Nanobody recognition of a YtkA-like domain

The target is the YtkA-like domain-containing protein from Bacillus thermotolerans: MLEVEILVPEKISLNQETILKVQVTQGKEYVEDAKEVKFELWKENQKKNSELLLAEHQGNGIYSVNKTFDEKGTYHLQTHVTARSLHTMPTKKLVVGELPKEETQSSGEGS

The starting nanobody, numbered sequentially along its chain: QVQLQESGGGLVQAGGSLRLSCAASGNTLSDNSNGWYRQAPGKEREFVAAITAGGYTFYADSVKGRFTISRDNAKNTVYLQMNSLKPEDTAVYYCASDANAYWGQGTQVTVSS

The two are predicted to dock like this:
């Protein structure tokens, strides 16, 4: 049985690089030789205008790609994992909506 | 109540071609991921091909270059064009829709040597 764990936060900051990744296992074995791991990404209600991203193996059955989001909204990430004569496509919802929290500099010239 | 109906199976000589069809009712295939799987006697069901709502296609290594998945949105139908058929392609072929949430009853493909 092929297991895919999607390892991304559900909330993503706008204009910040995000690592999209999965860990692929079969039983207790890391699947390091998946034929193909691709991520299909679409904004809510725009499933037919999806983007396909090729993920690269990083070790221990982890496959990842970097993505920076420049539009806020709800997105869906469908991961396409082809390995061991199987194709599985689990999907996770992502929310991209806020810039990174700004650190407020003290302007404390007591003045 | 999604229903999937496969057709187009049959007996064909090695090297020949068949086109399988999967007509759907109760959903819109173009809004979903759709696929073909097959199962030979005594074996587990294996992946053959998939097409996503975005139009991306995926194939098992054993059929890549010989089989083509496609979709006709006007007919709400997904196809599997099978060329250069081999005896090892003999199986019951199943249509699946909505990321394998729905399955047809299967159609037999038999490839003779």
């Amino acid at each position: 049985m092929l297991e895919v764990e999607i390892l991304v936060p559900e909330k993503i900051s706008l204009n910040q690089e995000t690592i999209l990744k999965v860990q692929v296992t079969q039983g207790k074995e890391y699947v390091e030789d998946a034929k193909e791991v691709k991520f299909e990404l679409w904004k809510e209600n725009q499933k037919k205008n999806s983007e396909l991203l090729l993920a690269e193996h990083q070790g221990n059955g982890i496959y990842s790609v970097n993505k920076t989001f420049d539009e806020k909204g709800t997105y869906h990430l469908q991961t396409h994992v082809t390995a061991r004569s199987l194709h599985t496509m689990p999907t996770k919802k992502l929310v991209v909506g806020e810039l990174p929290k700004e650190e407020t500099q003290s302007s404390g010239e007591g003045s | 109540q999604v229903q999937l109906q496969e057709s187009g199976g049959g007996l064909v000589q090695a090297g020949g071609s068949l086109r399988l069809s999967c007509a759907a009712s109760g959903n819109t295939l173009s809004d979903n991921s759709n696929g073909w799987y097959r199962q030979a006697p005594g074996k587990e069901r294996e992946f053959v091909a998939a097409i996503t709502a975005g139009g991306y296609t995926f194939y098992a290594d054993s059929v890549k270059g010989r089989f083509t998945i496609s979709r006709d949105n006007a007919k709400n139908t997904v196809y599997l064009q099978m060329n250069s058929l081999k005896p090892e392609d003999t199986a019951v072929y199943y249509c699946a829709s909505d990321a394998n949430a729905y399955w047809g009853q299967g159609t037999q493909v038999t490839v003779s040597s």

All structures and binding outcomes here are computed predictions, with no measurements behind them.

1. D31Q/T52K is predicted to diminish binding sharply. In the starting design, binder Asp31 forms a salt bridge with target Lys48, and Thr52 hydrogen-bonds to target Glu40. The variant cannot be placed reliably, but losing the charge pair or crowding Glu40 with a long lysine could be responsible.

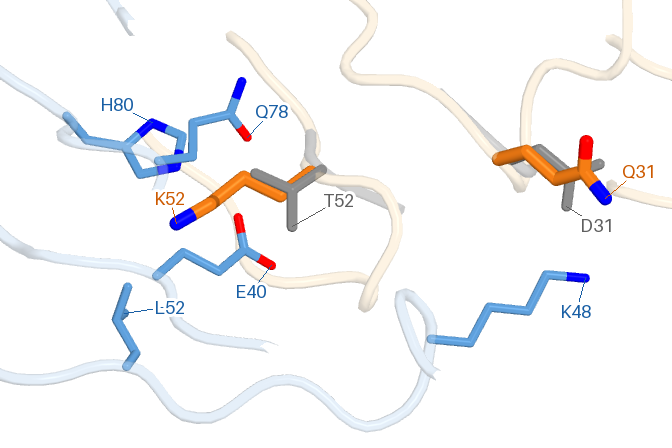
D31Q/T52K on the earlier pose near target Glu40 and Lys48, with old side chains gray, new ones orange and target residues blue. The close-ups each come from a single predicted structure, whose polar contacts are dashed; some don't hold up in repeat predictions, and the text doesn't count them.

2. A99G/N100G is expected to hurt. In the binder's CDR3 loop, Ala99 rests against target Met89, while Asn100 grazes His87 and Met89. Neither glycine keeps a stable contact, and the loop probably becomes more flexible.

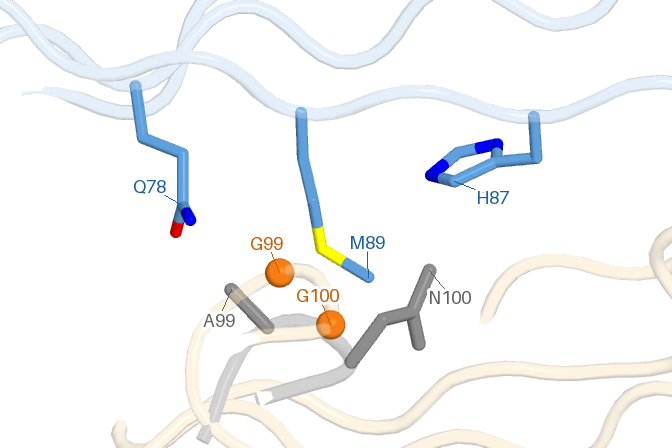
A99G/N100G beside target His87 and Met89.

3. N32D/G54D leaves predicted binding about unchanged. Both binder positions previously just brushed the target. Now Asp32 pairs with target Lys47, and Asp54 packs against Lys48 and hydrogen-bonds to Ser50. The cost of stripping water from two carboxylates may cancel these gains, and the starting design remains the incumbent.

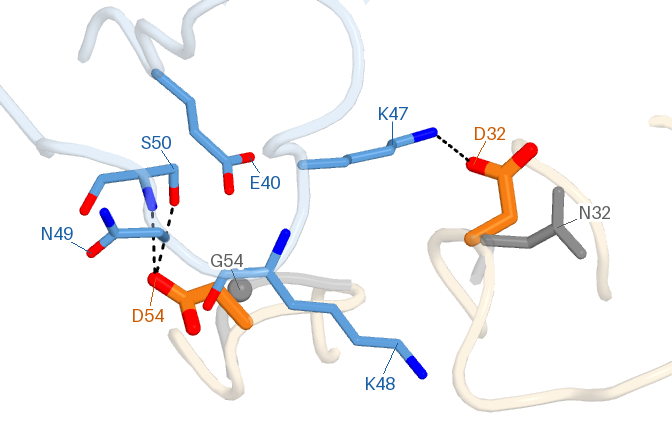
N32D/G54D with target Lys47, Lys48 and Ser50.

4. For N34D/T52S, the predicted effect is positive, and this becomes the incumbent. In CDR2, Ser52 keeps threonine's hydrogen bond to target Glu40, while Asp34, replacing a noncontacting asparagine, only skims target Met89. Binder Ala53 gains contacts with target Trp42 and Gln78, although Asp31 loses its salt bridge. Shedding a methyl group may let the loop settle closer, but neither mutation is tested alone.

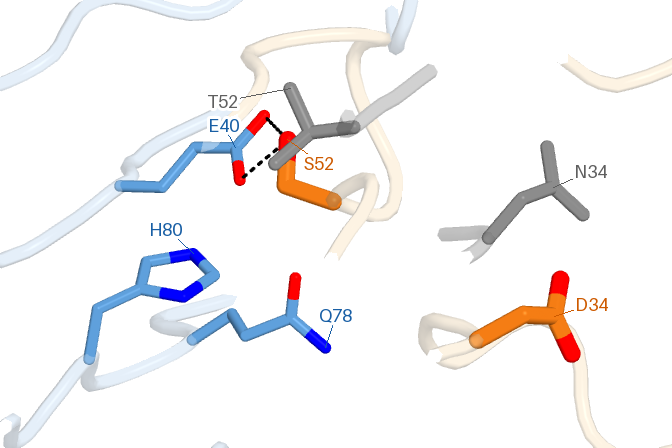
N34D/T52S near target Glu40, Gln78 and His80.

5. S52V/Y59H is expected to hurt badly. Binder Val52 lies against target Glu40 and His80 but has no hydroxyl to bond with the carboxylate, and Ala53 loses its new contacts. Position 59 gives up only a glancing touch on target Lys35, making valine the likelier cause.

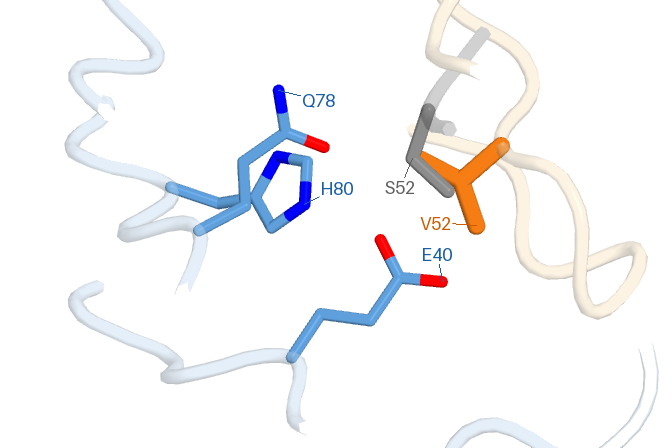
S52V beside target Glu40 and His80.

6. N32S/G54K/N100Q is predicted to diminish binding greatly. In the incumbent, binder Asn32 has no lasting contact, Gly54 bonds through its backbone to target Glu40, and Asn100 bonds to the backbone of target His87. No dependable pose emerges, though repulsion between Lys54 and the target's Lys47 and Lys48 is plausible.

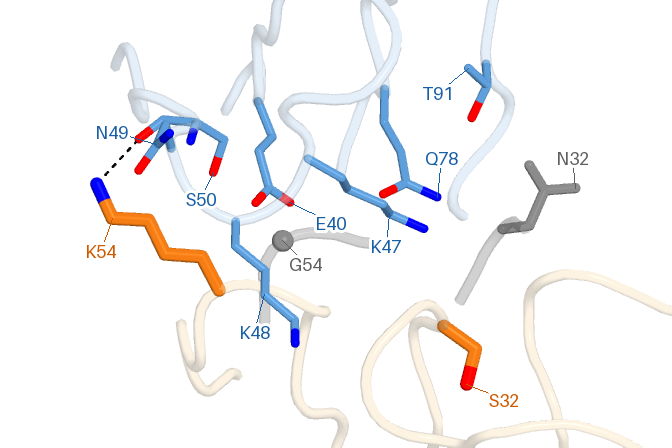
N32S/G54K near target Glu40, Lys47 and Lys48.

7. The predicted effect of N32Y/D34V/F58Y is negative. Binder Tyr32 scarcely reaches target Lys47, and Val34 drops the light contact with Met89. Tyr58 retains phenylalanine's packing on target His80 and His87 but exchanges Leu52 for Lys38. Framework Tyr37 also loses its hydrogen bond to the target's His87 backbone, so the harm may be spread out.

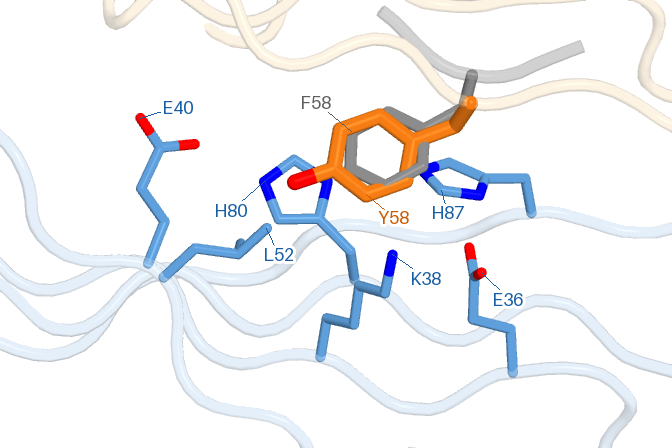
F58Y among target Lys38, Leu52, His80 and His87.

8. D34M/Y56R/A99L is expected to hurt severely. Binder Asp34 and Ala99 touch the target lightly, whereas Tyr56 covers target Glu40, Ser50 and Leu52 and bonds to the Ser50 backbone. The variant's pose is uncertain, but flexible arginine may be a poor substitute for that ring.

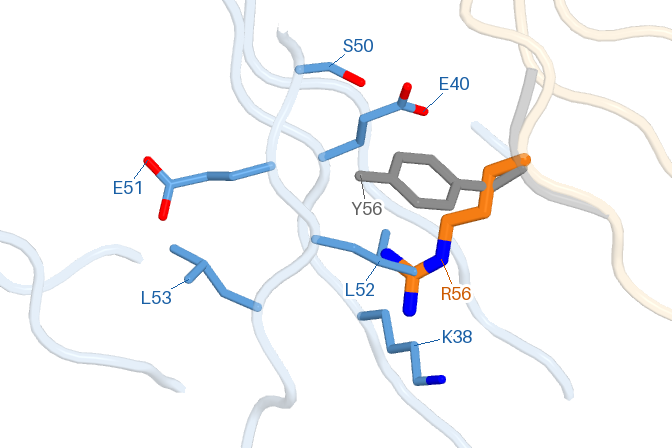
Y56R on the earlier pose near target Glu40, Ser50 and Leu52.

9. Y56W/F58R is predicted to boost binding, and both mutations enter the incumbent. Like tyrosine, binder Trp56 packs against target Glu40 and Leu52 and bonds to Ser50, but it offers a broader ring. Arg58 leaves target Leu52 and His80 for a salt bridge with Glu36 and a hydrogen bond to Thr82, despite the like charge of nearby Lys35. Either mutation could supply the gain.

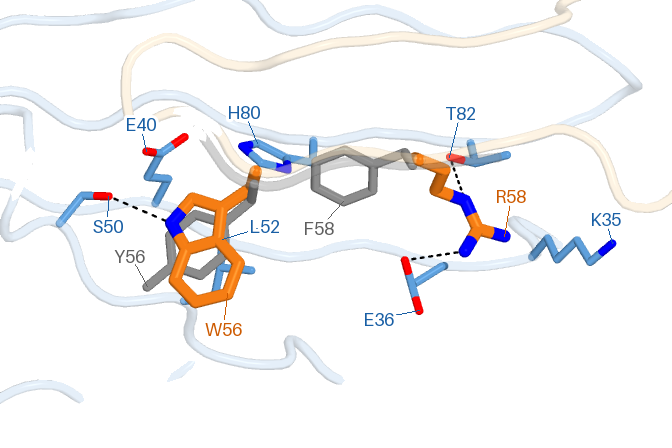
Y56W/F58R with target Glu36, Glu40, Leu52 and Thr82.

10. For A53P/W56Y, the predicted effect is strongly negative. The mutations replace binder Ala53, which meets target Trp42, Lys47 and Gln78, and shrink the ring lying on target Leu52. Without a trustworthy pose the cause is unclear; since tyrosine served earlier, the combination may matter.

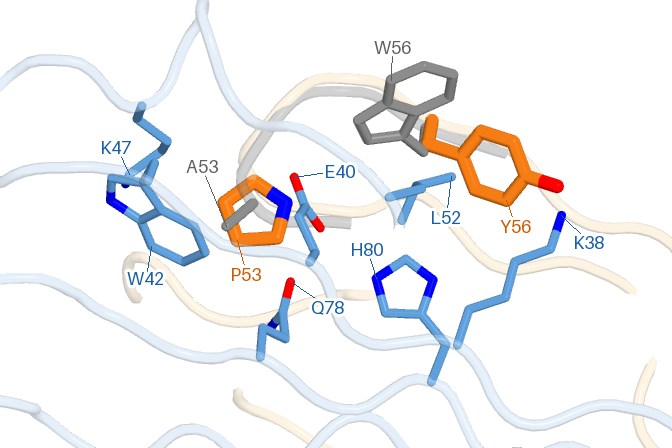
A53P/W56Y on the earlier pose near target Trp42, Leu52 and Gln78.

11. A53P/R58F/A101R is expected to help, giving a new incumbent. Binder Pro53 packs against target Trp42 and Gln78, replacing alanine's backbone bond to Gln78 and perhaps stiffening CDR2. Phe58 gives up the salt bridge and returns to target Leu52 and His80, while position 101 still makes no persistent contact. Binder Asn32 and Ser33 gain hydrogen bonds to target Gln78. Set beside trial 10, this suggests that proline's value depends on its neighbors.

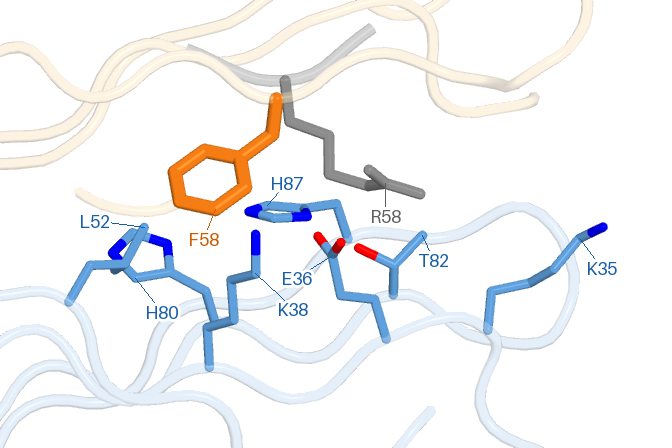
R58F among target Glu36, Leu52, His80 and His87.

12. P53M/G54W/W56V is predicted to diminish binding. Binder Met53 keeps target Trp42 but loses Gln78, and Trp54 spreads over the target's Gln46 to Ser50 stretch without glycine's bond to Glu40. Val56 still touches target Glu40 and Leu52 but cannot bond to Ser50. The added surface apparently fails to repay these losses.

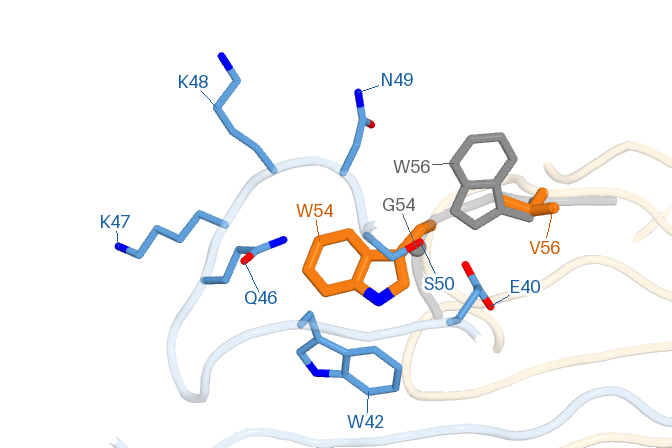
G54W/W56V with target Glu40, Trp42 and Gln46 through Ser50.

13. N32W/S52N is expected to hurt greatly. Both mutations enlarge hydrogen-bonding binder residues: Asn32, paired with target Gln78, and Ser52, paired with target Glu40. Crowding is possible, but no credible pose is available to confirm it.

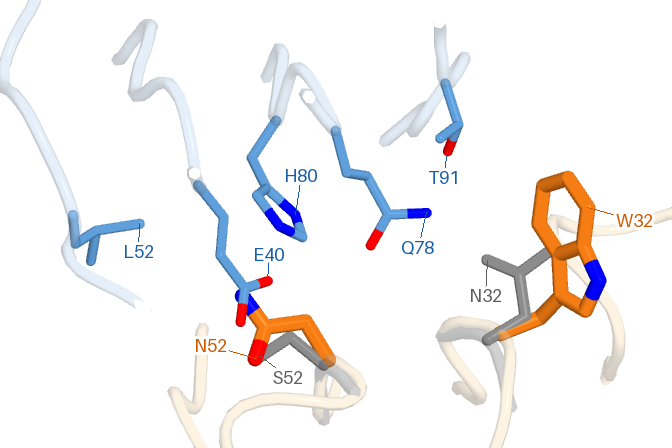
N32W/S52N on the earlier pose near target Glu40 and Gln78.

14. S30Y/G54L has a strongly negative predicted effect. Binder Ser30 and Gly54 use their backbones to bond with target Lys47 and Glu40, respectively. The variant's placement is unresolved; bulky side chains may obstruct such close approaches.

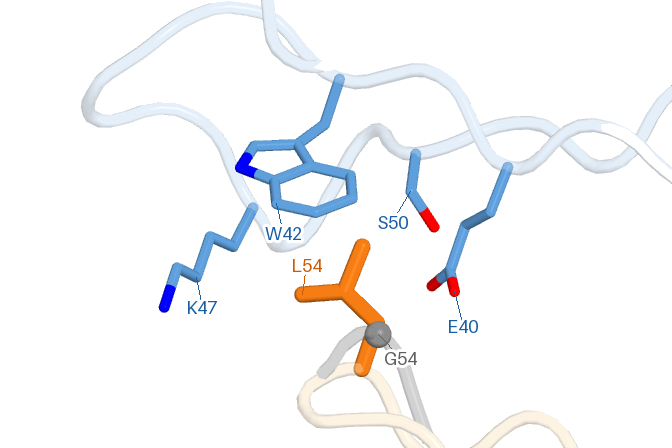
G54L near target Glu40, Trp42 and Lys47.

15. S33D/S52T is predicted to diminish binding steeply. Binder Asp33 keeps serine's bond to target Gln78 and gains a salt bridge with Lys47, but leaves Met89 and approaches the like-charged Glu40. Thr52 touches target Glu40 without the hydrogen bond it made in the starting design, and binder Gly54 loses its bond there too. Disrupting this polar network probably outweighs the new charge pairing.

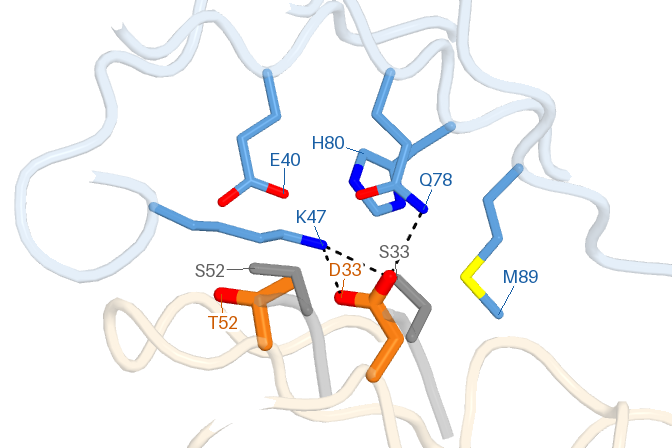
S33D/S52T around target Glu40, Lys47 and Gln78.

16. S33D/P53L/N100G is expected to hurt heavily. This time binder Asp33 preserves serine's contacts with target Gln78 and Met89. However, Leu53 abandons target Trp42 and Gln78 for Lys47, Gly100 loses the bond to the His87 backbone, and binder Asn32 releases Gln78. These losses may act together.

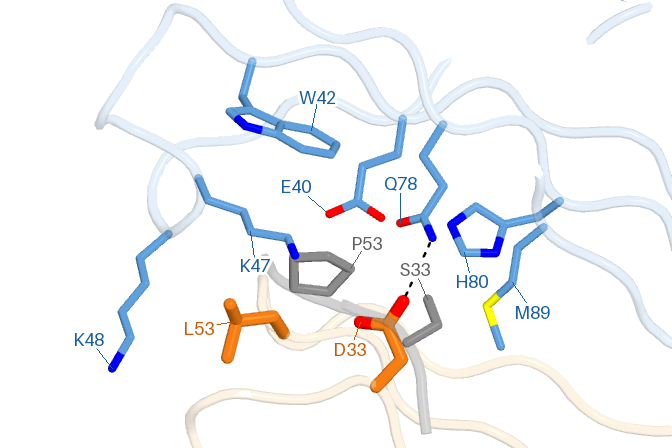
S33D/P53L near target Trp42, Lys47 and Gln78.

17. The predicted effect of S33N/P53G is roughly neutral, and the incumbent stays. Binder Asn33 remains on target Met89, but positions 32 and 33 both lose their bonds to Gln78, and Gly53 forfeits proline's packing. The contacts do not explain this tolerance.

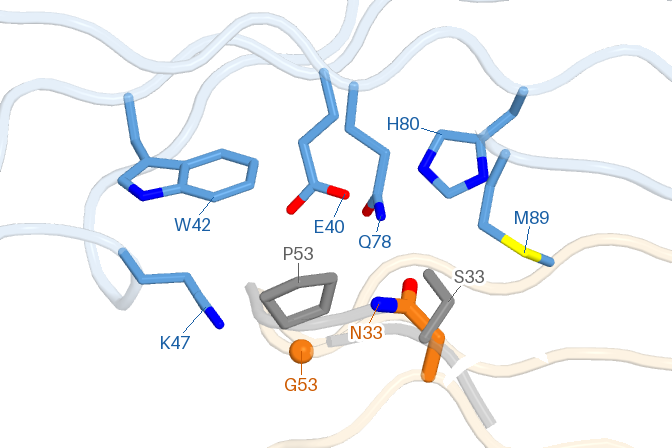
S33N/P53G near target Trp42, Gln78 and Met89.

18. S52P/G54N/F58W is predicted to diminish binding markedly. The nanobody adopts a different pose, with Pro52 on target Met89 and Asn54 grazing Thr91, so both positions lose their bonds to Glu40. Binder Trp58 keeps phenylalanine's partners and adds target Met89, which apparently cannot compensate.

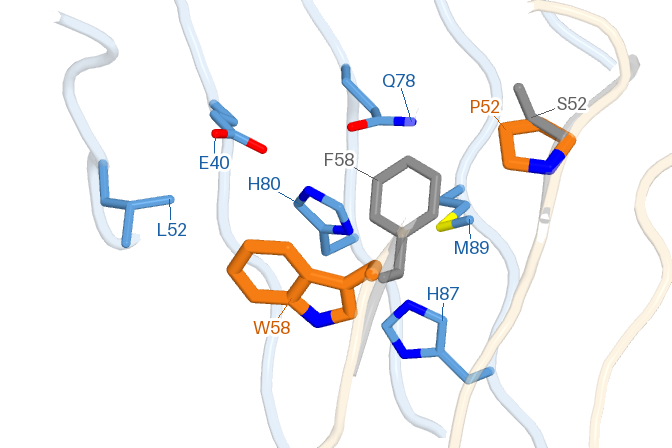
S52P/F58W near target Glu40, His80 and Met89, with the old binder laid onto the new pose.

The best design comes from trial 11 and carries N34D/T52S/A53P/Y56W/A101R. It has a confidently modelled interface and is predicted to bind far better than the start: QVQLQESGGGLVQAGGSLRLSCAASGNTLSDNSDGWYRQAPGKEREFVAAISPGGWTFYADSVKGRFTISRDNAKNTVYLQMNSLKPEDTAVYYCASDANRYWGQGTQVTVSS

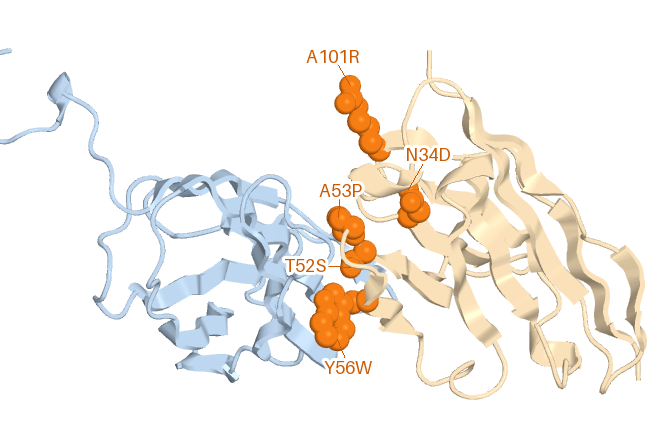
The final complex, with the target pale blue, the binder pale orange and side chains differing from the start as orange spheres.

The predictions favor a compact CDR2 around target Glu40, with serine donating a hydrogen bond at binder position 52 and glycine bonding through its backbone at 54. Beside them, they favor tryptophan at 56 over target Leu52 and phenylalanine at 58 against target His80 and His87, although arginine there also features in an improved design. Proline at 53 suits target Trp42 in this setting, and glycine appears tolerable.

Supporting contacts come from binder Ser30 and Asp31 at target Lys47, Asn32 and Ser33 at Gln78, Ala99 at Met89 and Asn100 at His87. Framework Tyr37 and Phe47 hold the target's Ser85 to His87 segment, and Asp61 pairs with target Lys35; these three binder residues go untested.

The predictions disfavor larger or nonpolar residues at binder position 52, bulky or positive ones at 54, aspartate at 33, and glycine at 100. Because mutations always come in groups, each preference is an inference, but extra salt bridges or contact area seem a poor trade for the hydrogen bonds to target Glu40.